# Binder edits against Bartonella 6-phosphofructokinase 2

The target is 6-phosphofructokinase 2 from Bartonella, possibly a single domain of it.

Target sequence: MEKVLTVTFNPTVDAASEAEVVRPTHKIRTFDESFHPGGGGINVARVVHRLGGDVKALYASGGIMGNVLNHLLEDRGIQCIKIAISGNTRVNNVIHERASGMEYRFIAEGPIMKETEWKAVIDATKNSNGTGLL

Starting minibinder sequence: GPSREIEIVLNDDDGDAGALVVDDDDGEDFLSASALPPPFRDAANMSFEEIVRRYINRISIVIRFRR

Folding the sequences together gives this model.
Amino acid sequence: MEKVLTVTFNPTVDAASEAEVVRPTHKIRTFDESFHPGGGGINVARVVHRLGGDVKALYASGGIMGNVLNHLLEDRGIQCIKIAISGNTRVNNVIHERASGMEYRFIAEGPIMKETEWKAVIDATKNSNGTGLL
Amino acid sequence: GPSREIEIVLNDDDGDAGALVVDDDDGEDFLSASALPPPFRDAANMSFEEIVRRYINRISIVIRFRR
């Protein structure tokens, strides 16, 4: 069985919902709201985990939305290595428009990470992979 | 023997993604920059620290432990 470590510097809570029609300047009623853990490495870890693989997700998170992200991954039984940062973890919004079958994606930039914080992510990566190759 | 594949993934939010691969099979590190999309075209010429600093919001790392 292949072992995988994923590292995500700027993860997200993905808020997904549906709307009948997305209209600018109007209130848009949404339904079927759900929240998912996201980010490039986290997405890989979720797939590996779903397929029964051996994976750990290492990521940086902070603030209240960082706590939400942590719970979303833990509830799915994904092994996590969490690196605390001072900024708030971003939220991305995805709205599926039922009338068109198209998606509207609103992608937040994310928190500014201090040099000490992204270096801590790198250090944790080195300690977790067992080789020191980074 | 066992080796590692380290993949540094750069992803823009429009679904375009590129990967820089570090292969340690022969004891040398190199980055493969094939198919980097325009926002990440210059990453092949950067050190790892420059990539992290410049692309912190788009970077992931995937490490596979091979047997």

All structures and outcomes here were computed from predicted models of the interface, and none was measured.

## Variant 1: E49->F/R64->E

Each variant was compared with its parent, the best design so far, initially the starting sequence. E49, in the binder's second helix, lay against target W118 and near the like-charged E115. R64, in its fourth strand, formed a salt bridge with target E2.

Per the model, binding moved downward, and the parent was kept. No reliable pose emerged, although placing a glutamate opposite E2 plausibly turned attraction into repulsion.

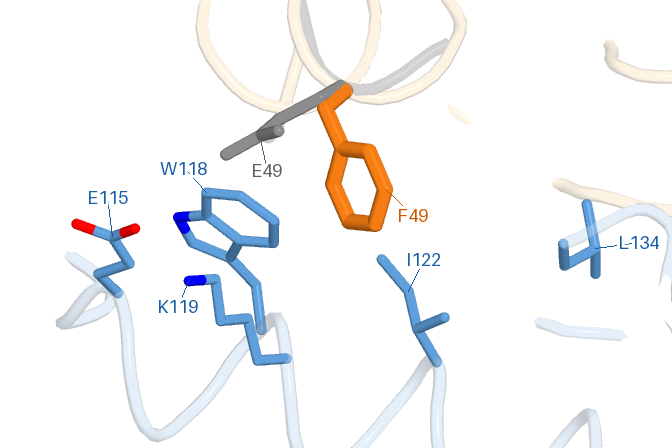
E49->F is shown near target E115, W118 and K119, with the old side chain gray, the new one orange and target residues blue. Here and below, any dashes link polar atoms that lie close in one sampled model; the text follows the consensus of the predictions, so the two can differ.

## Variant 2: R4->F/I59->E/I61->T

R4, in the binder's first strand, hydrogen-bonded to target N129. In the fourth strand, I59 rested on target F9, while I61 touched target V7 and paired with its backbone.

The predicted effect was weaker binding, so the edits were dropped. The binder could not be placed with confidence. Polar side chains at 59 and 61 may have suited their hydrophobic neighbors poorly.

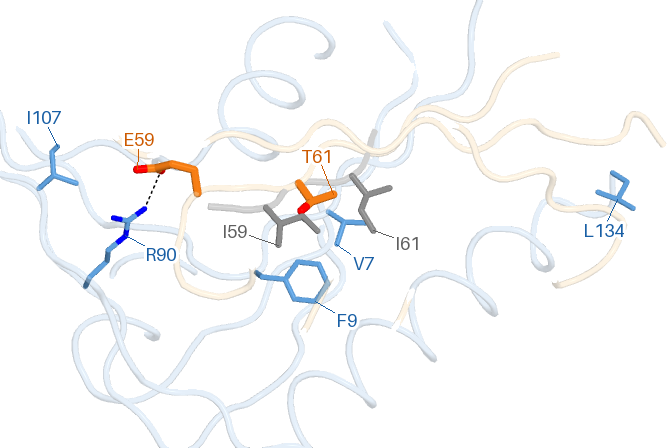
I61->T and I59->E are shown with target V7 and F9.

## Variant 3: S60->D

S60, in the binder's fourth strand, sat against target G40 and hydrogen-bonded to the backbone of G41.

The edit seemed to help modelled binding and became part of the parent. D60 kept that bond and fitted against both glycines. These begin a target helix, where exposed backbone NH groups tend to welcome a negative charge, so aspartate probably served as a better cap.

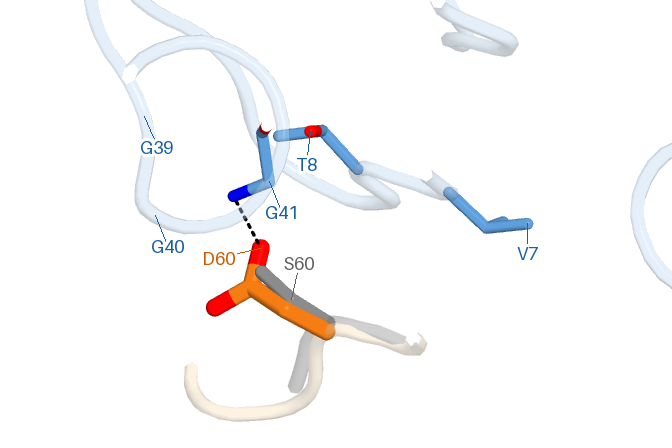
S60->D is shown beside target G39, G40 and G41.

## Variant 4: L31->M/R66->A

L31, in the binder's third strand, had no consistent contact with the target. R66, in the fourth, formed a salt bridge with target E2.

The prediction was a probable impairment, and the parent stood. Neither new residue engaged the target, though binder R4 gained contact with target T131. The missing salt bridge is the likeliest cause, but an effect of M31 on the fold cannot be excluded.

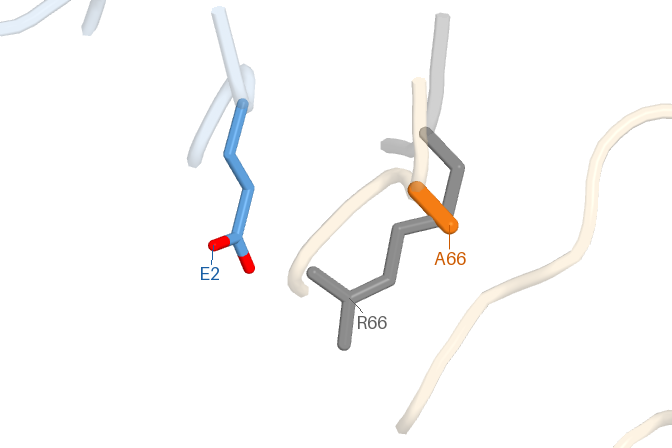
R66->A is shown with target E2.

## Variant 5: I56->V/I59->V/I61->L

Binder I56, in the loop before the fourth strand, touched target F9, M113 and W118. I59 met F9, and I61 met both V7 and F9.

This variant was predicted to bind tighter and became the parent. V56 lost M113 and L61 lost F9, but the other contacts survived, and binder F48 now reached F9. The hydrophobic side chains may have settled together more comfortably, though no single edit can be credited.

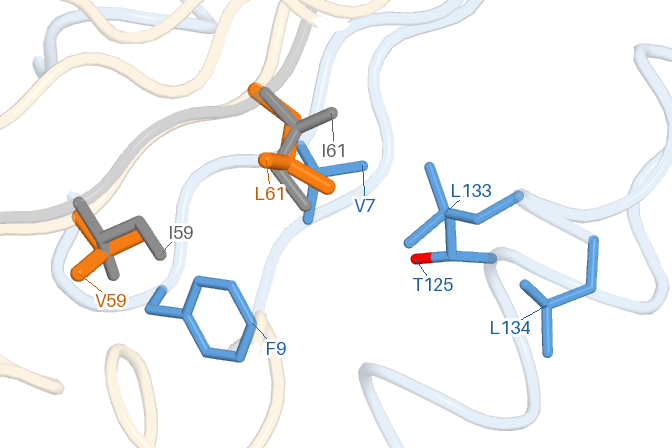
I61->L and I59->V are shown with target V7 and F9.

## Variant 6: R53->F/D60->T/F65->V

Binder R53, in the second helix, leaned on target W118 near the like-charged K119. D60 capped the target's glycines, and F65, in the fourth strand, touched target K3 and paired with its backbone.

Modelled binding fell steeply, and the edits were discarded. F53 still met W118, but T60 lost the G41 bond and V65 kept only the backbone pairing. Binder F48 left F9, and E49 lost W118 and a salt bridge to target K119. The broken cap was a plausible contributor.

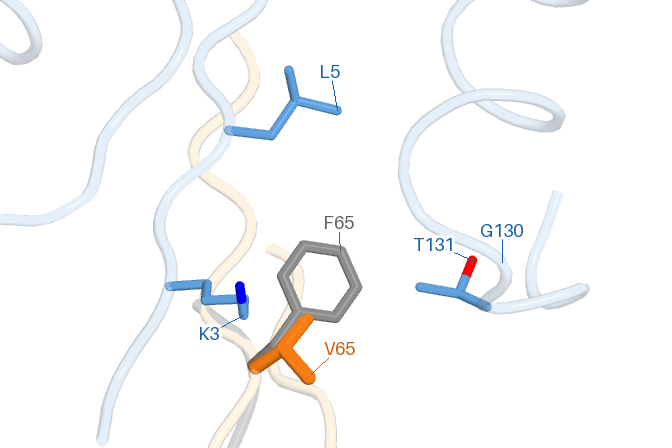
F65->V is shown with target K3 and L5.

## Variant 7: R4->V/R58->H/L61->Y

Binder R4 only grazed target T131, G132 and L133. R58, in a loop, formed a salt bridge with target E109, and L61 paired with target V7.

The expected effect was weaker binding, so the parent remained. V4 and H58 made no lasting contact, and the pose shifted. Y61 lay against target G40, G41 and V44, while binder V62 took over the pairing with V7. Tyrosine may have been too bulky for leucine's place, pushing the strand out of register.

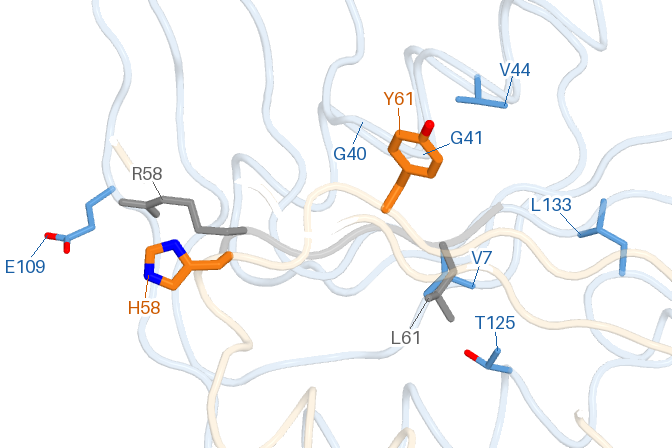
L61->Y and R58->H are shown with target V7, G40, G41, V44 and E109.

## Variant 8: D60->E/L61->A/R64->N

All three edits lay in the binder's fourth strand, where D60 bonded to target G41, L61 paired with V7, and R64 touched E2.

They seemed to hurt predicted binding badly and were not kept. E60 bonded to the glycines through its backbone, A61 merely brushed V7, and N64 paired with target L5, formerly the partner of binder I63. The strand had apparently slipped, perhaps because alanine anchored it poorly or glutamate was too long for the cap.

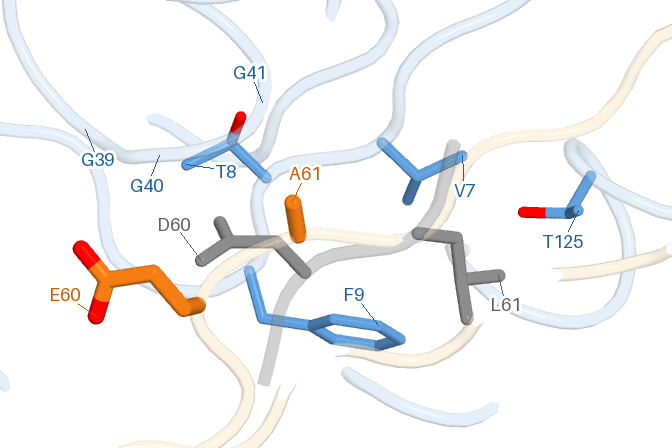
D60->E and L61->A are shown with target V7, G40 and G41.

## Variant 9: N57->S/V59->Y/R64->H

Binder N57, in the loop before the fourth strand, hydrogen-bonded to target N10 and E109. V59 rested on target F9, and R64 on E2.

The model indicated a large impairment, leaving the parent in place. Without a trustworthy pose the cause is uncertain, but tyrosine may have crowded the space beside F9.

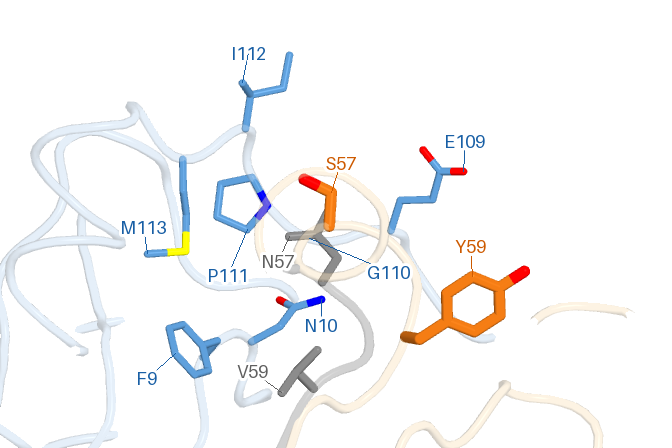
N57->S and V59->Y are shown with target F9, N10 and E109.

## Variant 10: F48->V/F65->V

F48, in the binder's second helix, touched target F9 and I122. F65 lay against target K3 and paired with its backbone.

Variant and parent were predicted to bind about equally, so the parent stayed. V48 met target L134 instead, and V65 retained the backbone pairing. Binder L61 reached F9, while E49 gained I122 but lost its salt bridge to K119. Neither ring appeared essential, perhaps because neighbors compensated.

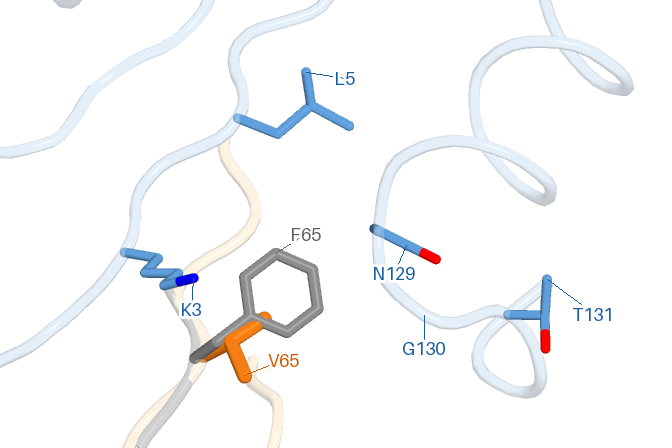
F65->V is shown with target K3, L5 and N129.

## Variant 11: R4->T/F65->V

Binder R4 made only glancing contact with target T131 through L133, and F65 again started against target K3.

Computed binding moved upward, and both edits entered the parent. T4 settled against T131 and L133, and V65 kept its backbone pairing. Binder D24 also reached L133, and R66 touched target E2. Shorter, strand-favoring side chains may have let the target's C-terminal tail sit closer, though neither edit was tested alone.

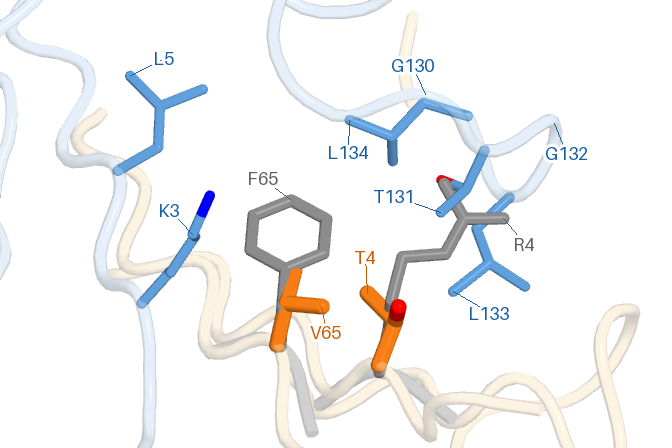
F65->V and R4->T are shown with target K3, T131 and L133.

## Variant 12: I6->N

I6, in the binder's first strand, nestled against target L133 and L134.

The predicted effect was much weaker binding, and isoleucine was retained. No dependable pose was found. Asparagine is polar and a poor strand former, so it probably disrupted the contact with the leucines, the binder's own fold, or both.

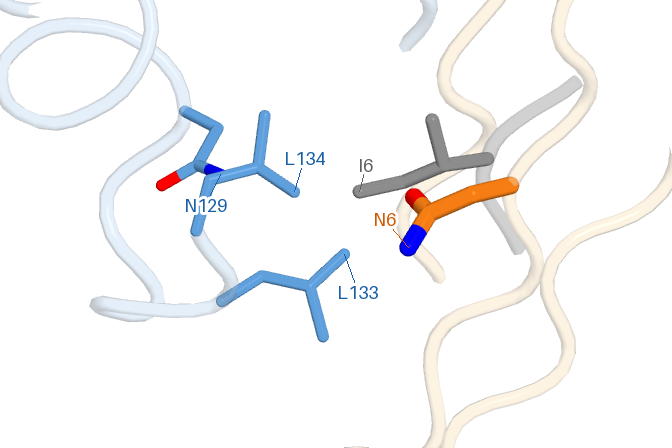
I6->N is shown with target L133 and L134.

## Variant 13: I6->L/V52->S/D60->S

Binder I6 touched target L133 and L134, and D60 capped the glycines. V52, in the second helix, sat among target F9, W118 and I122.

The edits seemed to damage modelled binding severely and were dropped. Again the pose was unresolved. S60 undid an earlier gain, and S52 put a hydroxyl in a hydrophobic patch, so leucine at 6 was not necessarily to blame.

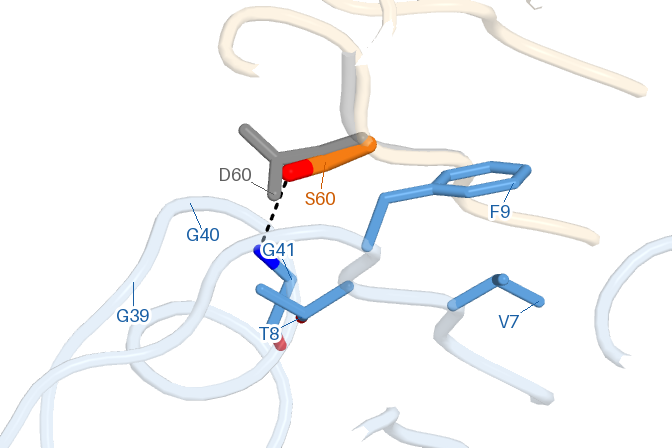
D60->S is shown beside target G39, G40 and G41.

## Variant 14: V22->Y/R53->V/D60->G

V22, in the binder's second strand, touched target L133. R53 lay on target W118, and D60 bonded to G41.

The prediction was a large impairment, so the parent was unchanged. V53 still met W118, but Y22 lost L133 and G60 only skimmed target V7. Binder T4 left T131, and E49 lost its salt bridge to K119. Removing the cap while loosening the hold on the tail could account for the drop.

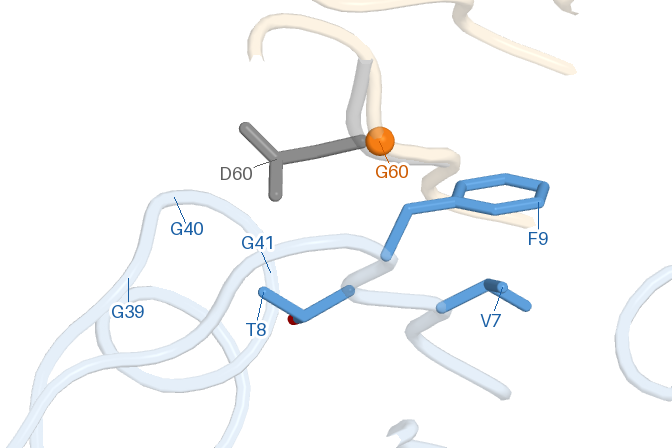
D60->G is shown with target V7, G40 and G41.

## Variant 15: N11->E/N57->E/R67->N

Binder N11, in the first strand, and the terminal R67 had no regular target partners. N57 hydrogen-bonded to target N10 and E109.

The variant was predicted to bind tighter and became the parent. E11 stayed clear of the target, and N67 just brushed target M1. E57 kept its backbone bond to N10 but sat near the like-charged E109. Binder R58 lost its salt bridge to E109, and F48 left F9, although binder D13 no longer sat close to E109. These contacts do not explain the gain.

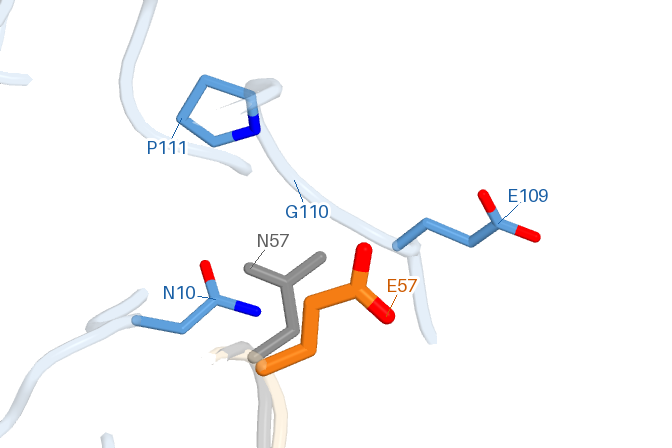
N57->E is shown with target N10 and E109.

## Variant 16: G1->S/F48->I/R53->K

The binder's N-terminal G1 had no stable target contact. F48 touched target I122 and L134, and R53 touched W118.

The edits seemed to matter little for predicted binding, and the parent was kept. K53 still lay on W118, while S1 and I48 made no persistent contact. Binder E49 moved away from both E115 and K119, and L61 gained F9, so small losses and gains may have cancelled.

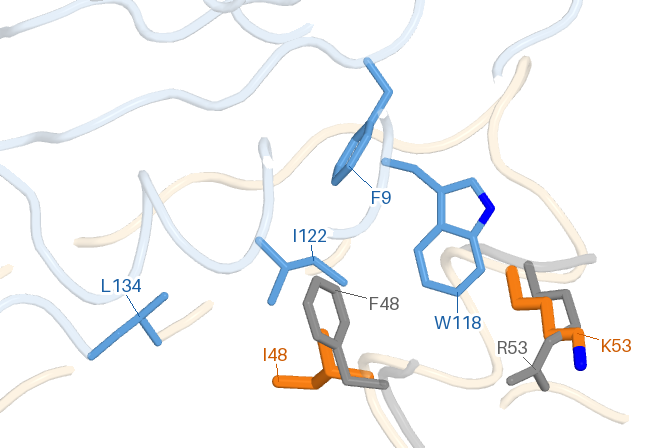
F48->I and R53->K are shown with target W118, I122 and L134.

## What the predictions favor

The best design was variant 15, carrying R4->T/N11->E/I56->V/N57->E/I59->V/S60->D/I61->L/F65->V/R67->N. It was predicted to bind far better than the starting design, with a confidently modelled interface.

Its sequence: GPSTEIEIVLEDDDGDAGALVVDDDDGEDFLSASALPPPFRDAANMSFEEIVRRYVERVDLVIRVRN

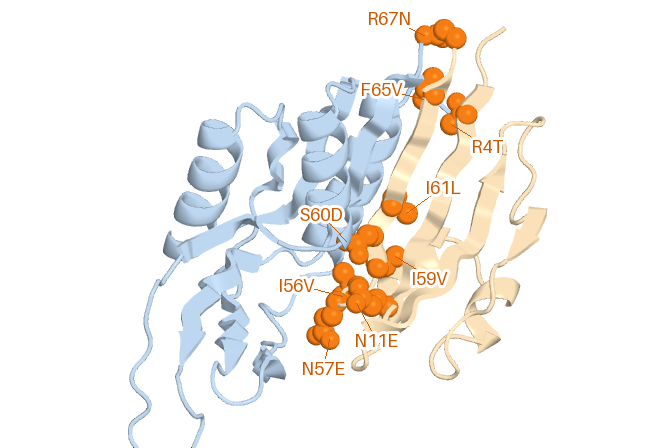
The whole complex is shown with the target pale blue, the binder pale orange and side chains that differ from the start as orange spheres.

The predictions favor a binder strand that extends the target's sheet, with binder L61, I63 and V65 pairing with target V7, L5 and K3. A medium aliphatic side chain suits position 61, since variants with tyrosine or alanine there shifted register. Aspartate is preferred at 60, against target G40 and G41. It was the only edit shown to help on its own, and every variant replacing it fared far worse, though always alongside other edits.

Hydrophobic target surfaces call for compact partners: binder V52, V56 and V59 against the F9 and W118 patch, and T4, I6 and V22 against the tail around L133. Arginines at 64 and 66 appear to suit target E2, while positions 48 and 65 seem to need no aromatic ring.

The clearest thing to avoid is asparagine at 6. With less certainty, the predictions also discourage polar residues at 52, 59 or 61, tyrosine at 22, 59 or 61, and a negative charge facing target E2.